The target is a sigma-70 family RNA polymerase sigma factor from Peptoniphilus, possibly a single domain of it.

Target sequence: MVKKDLENIRADILNLKSMLRQLEWYQSIKYSVKSSTDFHAVRATGGKIYKDNIVEDIDELQYCISIRILKLLEKVNRAQIEIQKIGGIEACILERRYIEGMEWEEIGEELNYSISQVYKYHKNALKMIVKDSQ

Starting minibinder sequence: MSEYKGLFHKPVRNYSSEELEAMIESLQENRRRFDRSGLPPGSYGYELRELFSDVYIAAARRELRARA

Folding the sequences together gives this model.
């Protein structure tokens, strides 16, 4: 498990949620459009491309979203296995941050640590993850 | 992990109606398993499984309805 892969899980979740909002936008266009005449009138400019391909774009986007969810789930599952190998408080912090999606303040409150103690253990935990790649 | 092996690798259009119905049942069963397992509902593992099921079931049901 590369350290960057672990750190990027949260960003990957955000990117996935952005794709879900895009899917909802396409679906709202499909159900909100009245007739082909309304499509024609709206299409005086570059908007034509989006309207002519709405059904294909929705299907393609749903497929891409599904594949991305599976890849991200695989990454999260791999991270969980690697975290369990290191054990201790370091594993607890990594699990709460990257598997449960908790913020640093929440982690400190749950574990009864100051935020600077949480940061210290987190830094330690990342070193332990890199060691696992022998 | 292997709960999705061999399925979900192509668009819903490319599966038979029987396959789509079986996939919906499989996703619903996986969701019940996660609910019983104690996996925290806010965790990424739970959230991603929930999102996959919701997205795929909606797409599969829309396709089945279109074929009816």
């Amino acid at each position: 498990m590369v350290k960057k892969d672990l750190e990027n899980i949260r960003a990957d979740i955000l990117n996935l949620k952005s794709m879900l909002r895009q899917l909802e936008w396409y679906q709202s266009i499909k159900y909100s459009v009245k007739s082909s005449t309304d499509f024609h009138a709206v299409r005086a400019t570059g908007g034509k491309i989006y309207k002519d391909n709405i059904v294909e774009d929705i299907d393609e986007l749903q497929y891409c979203i599904s594949i991305r969810i599976l890849k991200l789930l695989e990454k999260v599952n791999r991270a969980q296995i690697e975290i369990q190998k290191i054990g201790g408080i370091e594993a607890c912090i990594l699990e709460r941050r990257y598997i449960e999606g908790m913020e640093w303040e929440e982690i400190g409150e749950e574990l009864n640590y100051s935020i600077s103690q949480v940061y210290k253990y987190h830094k330690n935990a990342l070193k332990m993850i890199v060691k696992d790649s022998q | 992990m292997s709960e999705y092996k061999g399925l979900f690798h192509k668009p819903v259009r490319n599966y038979s109606s029987e396959e789509l119905e079986a996939m919906i049942e499989s996703l619903q069963e996986n969701r019940r398993r996660f609910d019983r397992s104690g996996l925290p509902p806010g965790s990424y593992g739970y959230e991603l499984r929930e999102l996959f099921s919701d997205v795929y079931i909606a797409a599969a049901r829309r396709e089945l309805r279109a074929r009816a």

All structures and effects described here come from comparing computed models of the complex, and none has been measured.

## Mutant 1: E47A

What happens when E47, in helix 2 of the binder, becomes alanine?

Prediction: Predicted affinity is far lower than for the starting sequence, which remains the parent. E47 forms a salt bridge with target K17, and alanine has neither the charge nor the reach to replace it. The mutant cannot be placed on the target with confidence, suggesting that this charge pair helps hold the starting design in position.

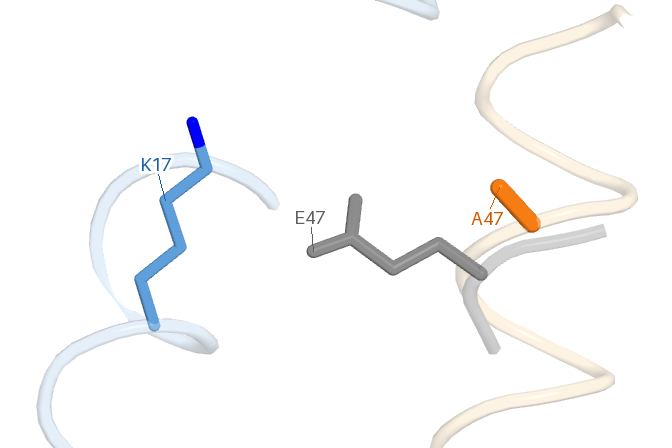
E47A beside target K17, with the old side chain in gray, the new one in orange and target residues in blue. Here and below, any dashes link polar atoms that lie close in one sampled model; the text goes by what most predictions agree on, which may be fewer bonds.

## Mutant 2: H9F, Y44L, V55Y, R62S

How does the binder respond to H9F in a loop, together with Y44L, V55Y and R62S in helix 2?

Prediction: The calculation strongly disfavors this mutant, and the parent sequence stays. In the parent, H9 makes a backbone hydrogen bond to target Y63, V55 packs against target I65, and R62 only grazes the target. Y44 nestles among target I9, R10, I13, V76, Y98, I99 and G101, hydrogen bonding to R10 and, backbone to backbone, to I99. Losing that ring is a plausible cost, but with no reliable pose, the mutations cannot be judged separately.

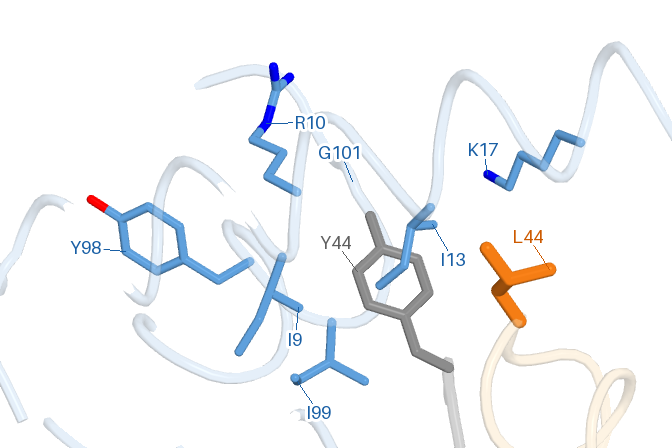
Y44L with target I9, R10, I13, K17, Y98, I99 and G101.

## Mutant 3: R62A

What does shortening the binder's R62 to alanine do?

Prediction: Predicted affinity decreases, so R62A is dropped. The arginine in helix 2 only brushes target Q27, Y31 and Q62, while alanine makes no lasting contact. Elsewhere, binder M1 settles against target E74. Such faint lost contacts do not readily explain the decrease.

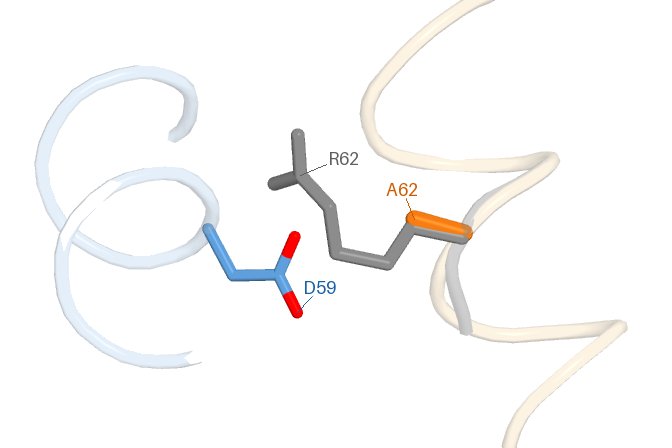
R62A near target D59, with the old binder laid onto the new pose.

## Mutant 4: F52L, R62I

How do F52L and R62I, both in helix 2, compare with the parent sequence?

Prediction: The pair underperforms in silico and is not kept. L52 packs against target S66, I69 and L70, as phenylalanine does, and binder F8 gains contact with L70. I62 retains only a light touch on target Q27. Leucine may cover the hydrophobic patch less fully than a ring, but losing the arginine could also account for the result.

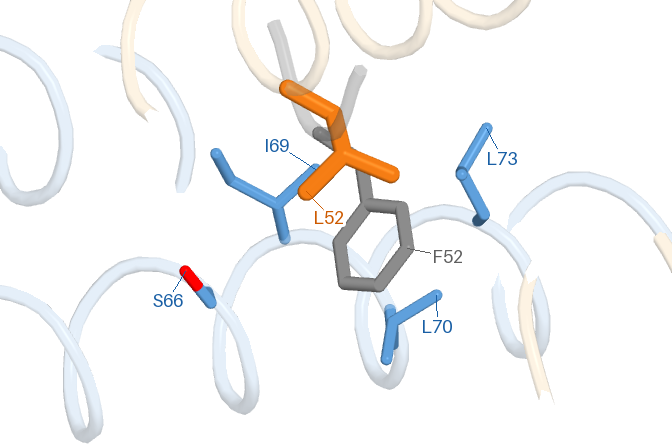
F52L with target S66, I69, L70 and L73.

## Mutant 5: Y56F, R62Y

What follows from placing Y56F and R62Y in helix 2?

Prediction: Predicted affinity is about the same, and the parent sequence is retained. Without its hydroxyl, binder residue 56 no longer rests steadily on target S66. Meanwhile, Y62 packs against target K30 and hydrogen bonds to it. The changes may offset each other, or both may matter little.

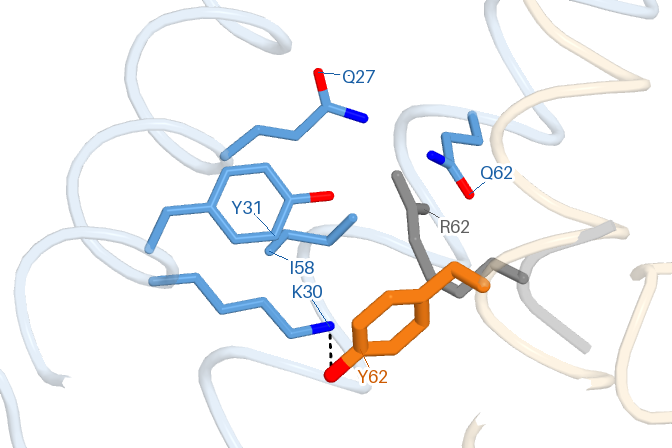
R62Y with target Q27, K30, Y31, I58 and Q62.

## Mutant 6: M1I, K10I

What is the effect of M1I and K10I in the binder's N-terminal loop?

Prediction: There is a large predicted loss, and neither mutation is kept. In the parent, M1 just reaches target N77 and K10 just reaches target Y63. The mutant has no dependable pose. Branched isoleucines might alter the loop's shape, but the slight original contacts do not explain a loss of this size.

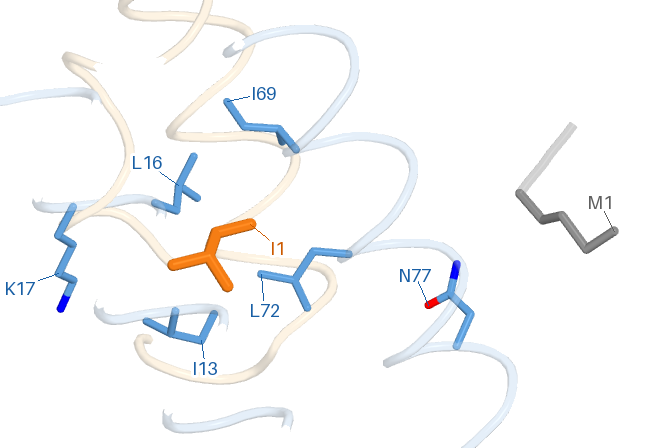
M1I, with the mutant laid onto the parent's pose, and target I13, L16, K17, I69, L72 and N77.

## Mutant 7: H9N, A58S

How does the binder fare with H9N in the loop and A58S in helix 2?

Prediction: Predicted affinity increases, and this mutant becomes the parent sequence. N9 keeps the backbone hydrogen bond that histidine makes to target Y63. Neither alanine nor serine at binder position 58 holds a steady contact. The only new feature is that binder R62 lies near the like-charged target K30, so the contacts leave the gain unexplained.

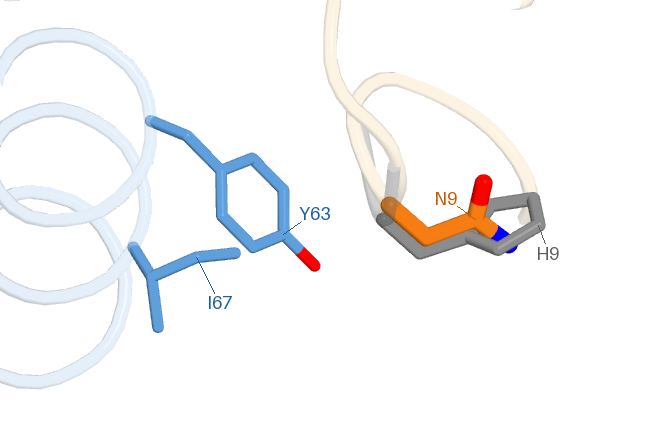
H9N with target Y63 and I67.

## Mutant 8: Y56R

What happens when arginine replaces Y56 in helix 2?

Prediction: The calculation favors Y56R, which is carried forward. In the current parent, tyrosine hardly reaches target S66, whereas arginine packs against it. A long, flexible side chain with a polar tip may suit this small polar residue better than a rigid ring. The interface also shifts: binder F8 gains packing on target L70, while binder N9 loses its hydrogen bond to Y63 and binder V55 leaves I65.

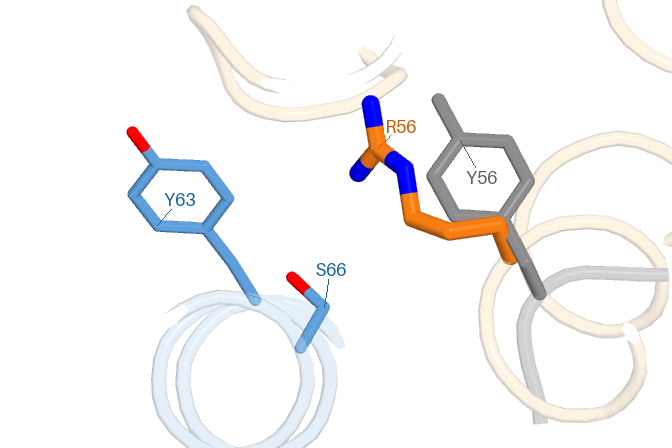
Y56R with target Y63 and S66.

## Mutant 9: E47Q, R62Q

What comes of putting glutamine at both binder positions 47 and 62?

Prediction: This mutant outperforms the parent sequence in silico and replaces it. E47 no longer has a steady contact in that parent, so there is no salt bridge to lose, and Q47 lightly touches target K17. Binder R62 gives up a hydrogen bond to target Q62, and its replacement skims target Q27, Y31, I58 and Q62. Binder Y44 regains its hydrogen bond to target R10.

Removing a positive charge near target K30 may help, though neither mutation is tested alone. Together with mutant 1, this suggests that the value of a charge at position 47 depends on the surrounding design and on what replaces it.

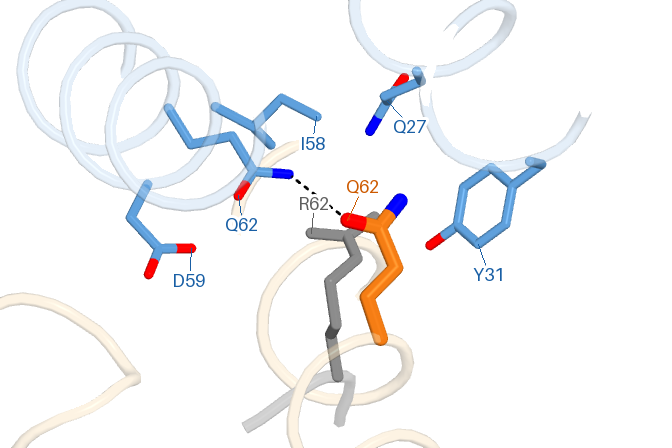
R62Q with target Q27, Y31, I58, D59 and Q62.

## Mutant 10: Y44Q, V55Q

What do the helix 2 mutations Y44Q and V55Q do together?

Prediction: Predicted affinity decreases sharply, and the parent sequence stands. There, Y44 lies among target I9, I13, V76, Y98, I99 and G101, and V55 packs against target Q62. The mutant yields no trustworthy pose. Glutamine is probably a poor substitute for a ring in the largely hydrophobic site around Y44, although V55Q may contribute too.

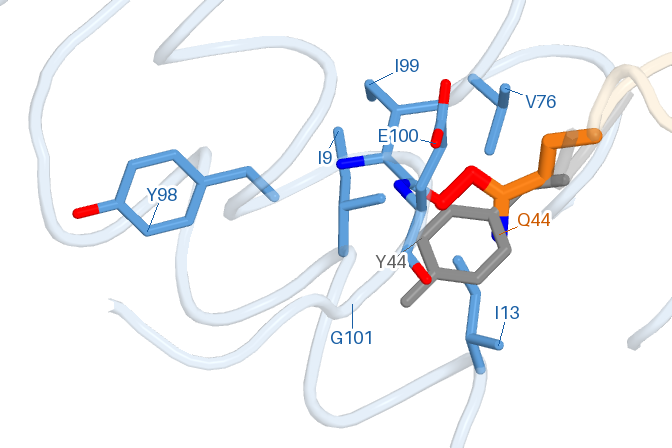
Y44Q with target I9, I13, V76, Y98, I99, E100 and G101.

## Mutant 11: S58A, Q62R

What happens when S58A and Q62R restore the starting residues at these helix 2 positions?

Prediction: The calculation finds little difference, so the parent sequence keeps its serine and glutamine. A58 loses the serine's faint contact with target Q62, while binder R62 packs against target Y31. Unless the effects cancel, the earlier gains may owe little to these positions.

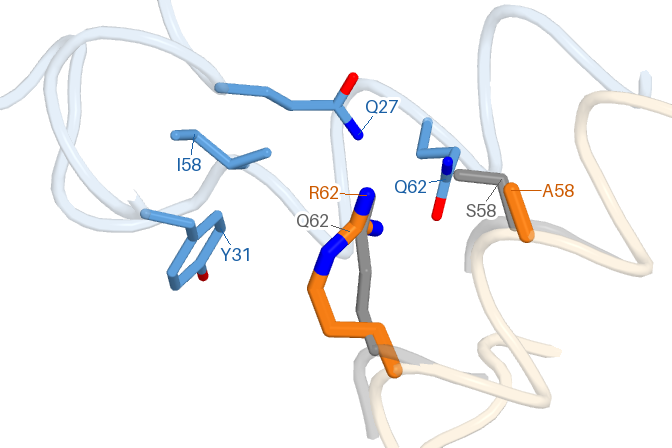
Q62R and S58A with target Q27, Y31, I58 and Q62.

## Mutant 12: L48M

How does methionine compare with leucine at position 48 of helix 2?

Prediction: L48M underperforms by a wide margin in silico and is discarded. L48 sits in a hydrophobic cluster formed by target I13, I69, L72 and L73. Methionine is also hydrophobic, yet the mutant has no confident placement. Because this mutation stands alone, it suggests that the site needs leucine's compact, branched shape as well as its nonpolar character.

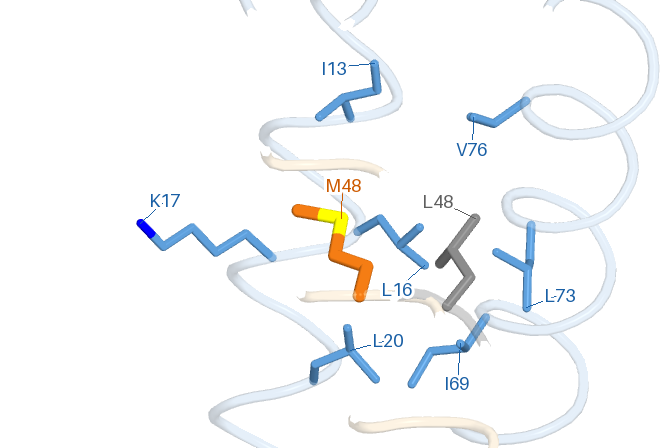
L48M with target I13, L16, K17, L20, I69, L73 and V76.

## Mutant 13: F8Y, Y44L

What results from combining F8Y in the loop with Y44L in helix 2?

Prediction: The result is a large predicted loss, leaving the parent sequence in place. Y8 keeps phenylalanine's packing on target L70 and adds I67. L44 still meets target I13, V76 and I99, but loses I9, Y98 and G101, along with the hydrogen bonds to R10 and I99.

Nearby, binder L48 loses target I13, while binder L51 gains L16 and I69. The lost contacts point to Y44L as the likelier cause, since leucine is shorter than tyrosine and has no hydroxyl.

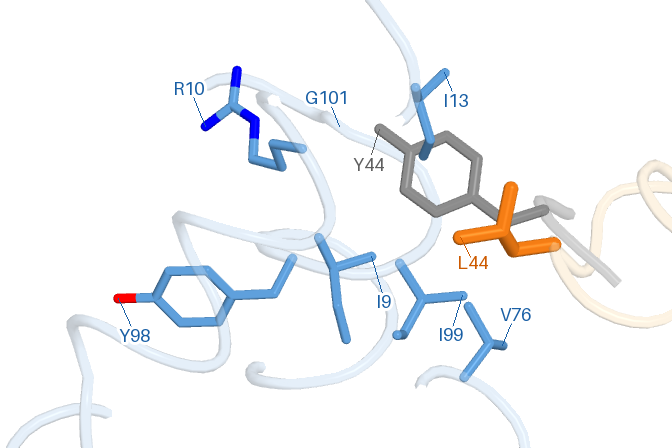
Y44L with target I9, R10, I13, V76, Y98, I99 and G101.

## Mutant 14: F52Y, Q62A

How does the binder respond to F52Y and Q62A in helix 2?

Prediction: Predicted affinity is essentially unchanged, and the mutations are not adopted. Y52 covers target S66, I69 and L70 just as phenylalanine does, so the site appears to accept an added hydroxyl. A62 gives up glutamine's glancing contacts, and binder Y4 gains packing on target L73. Unlike in mutant 3, alanine at position 62 brings no evident cost in this combination.

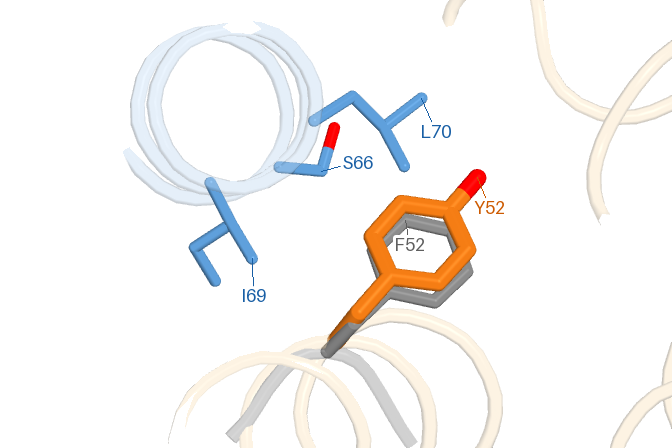
F52Y with target S66, I69 and L70.

## Mutant 15: Y44L, R49Y

What happens when Y44L is paired with R49Y, also in helix 2?

Prediction: Predicted affinity is much lower, and the parent sequence is kept. In the parent, R49 lies against target L73, probably using the nonpolar part of its side chain, and Y44 occupies its site beside target I99. No reliable pose emerges for the mutant. R49Y cannot be judged separately, but every mutant lacking Y44 so far shows a large predicted loss.

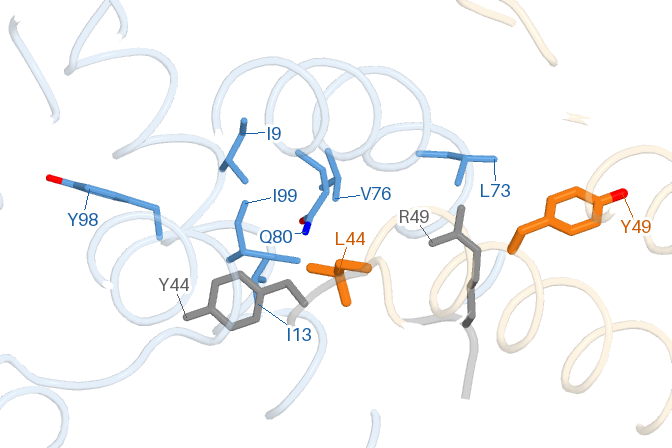
Y44L and R49Y with target I9, I13, L73, V76, Q80, Y98 and I99.

## Mutant 16: N9D, V12A, G45N, V55I

What is the combined effect of N9D and V12A in the loop and G45N and V55I in helix 2?

Prediction: There is a predicted gain, and this mutant becomes the parent sequence. D9 turns a faint contact with target Y63 into a backbone hydrogen bond. A12 makes a backbone hydrogen bond to target D59, where valine has no stable contact. N45 packs on target L73 and hydrogen bonds to N77, whereas glycine only skirts that area. I55 extends valine's packing on target Q62 to include L23, I65 and S66.

In addition, binder R13 gains a backbone hydrogen bond to target D59 and a salt bridge with E60, and binder R56 hydrogen bonds to target S66. Fuller helix packing and a better seated loop may both contribute, but no single mutation can take the credit.

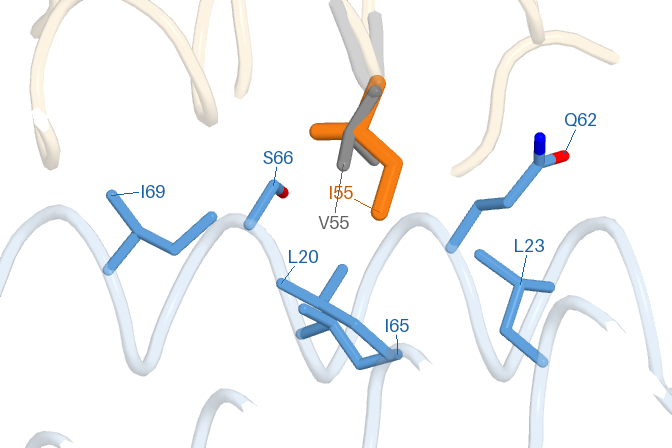
V55I with target L20, L23, Q62, I65, S66 and I69.

## Mutant 17: F8W, F52A

How do F8W in the loop and F52A in helix 2 affect the design?

Prediction: The pair is heavily disfavored by the calculation and is dropped. W8, like the phenylalanine it replaces, only brushes target Y63 and I67. A52 keeps contact with target I69 but loses S66 and L70. Binder I55 also loses target L23 and S66, and binder M1 leaves E74. Removing the ring at position 52 probably leaves a gap that loosens neighboring packing, though F8W may play a part.

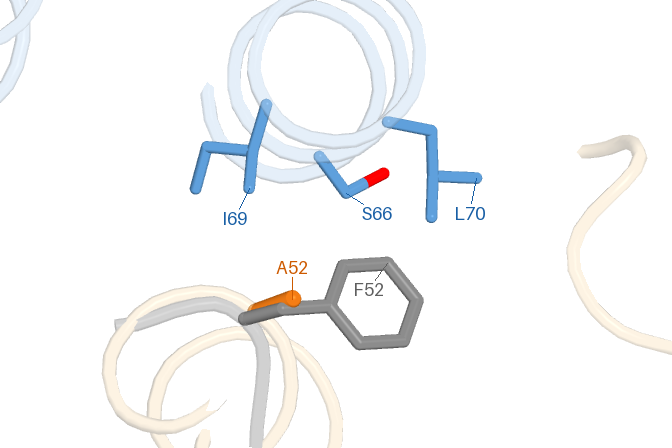
F52A with target S66, I69 and L70.

## What this target wants from a binder

The best design overall is mutant 16, which carries H9D, V12A, G45N, E47Q, V55I, Y56R, A58S and R62Q relative to the start. Its modelled interface is confident, and its predicted affinity is far higher than that of the starting sequence.

Final sequence: MSEYKGLFDKPARNYSSEELEAMIESLQENRRRFDRSGLPPGSYNYQLRELFSDIRISAARQELRARA

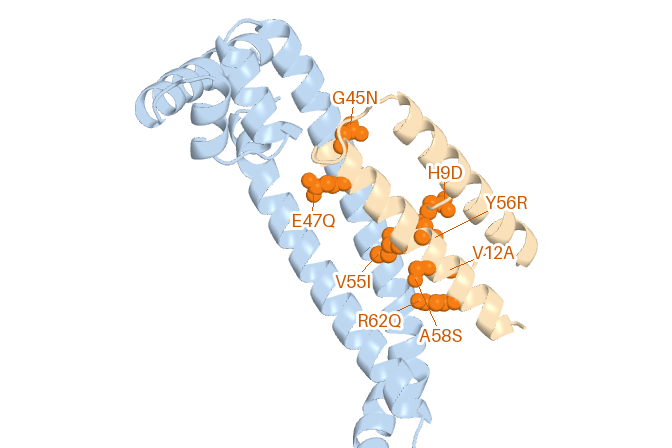
The whole final complex, with the target in pale blue, the binder in pale orange and side chains that differ from the start as orange spheres.

The predictions favor a closely fitted, mostly hydrophobic face on binder helix 2. They favor tyrosine at position 44, combining broad packing with hydrogen bonds to target R10 and I99, and leucine at 48, against target I13, I69, L72 and L73. Position 52 appears to need an aromatic ring, phenylalanine or tyrosine, over target S66, I69 and L70. Binder I55 and L51 extend this face toward target L23 and L20.

Around that core, the favored design uses polar residues: binder N45 reaches target N77, R49 lies on L73, and R56 meets S66. In the binder's loop, D9 and A12 make backbone hydrogen bonds to target Y63 and D59, while R13 pairs with the acidic D59 and E60. Binder positions 58 and 62 appear more tolerant in the later designs.

The calculations argue against L48M, and against E47A and R62A in the starting sequence. They also disfavor every combination that replaces Y44 or shrinks F52, as well as the pairing of M1I with K10I, though those mutations are never tested alone.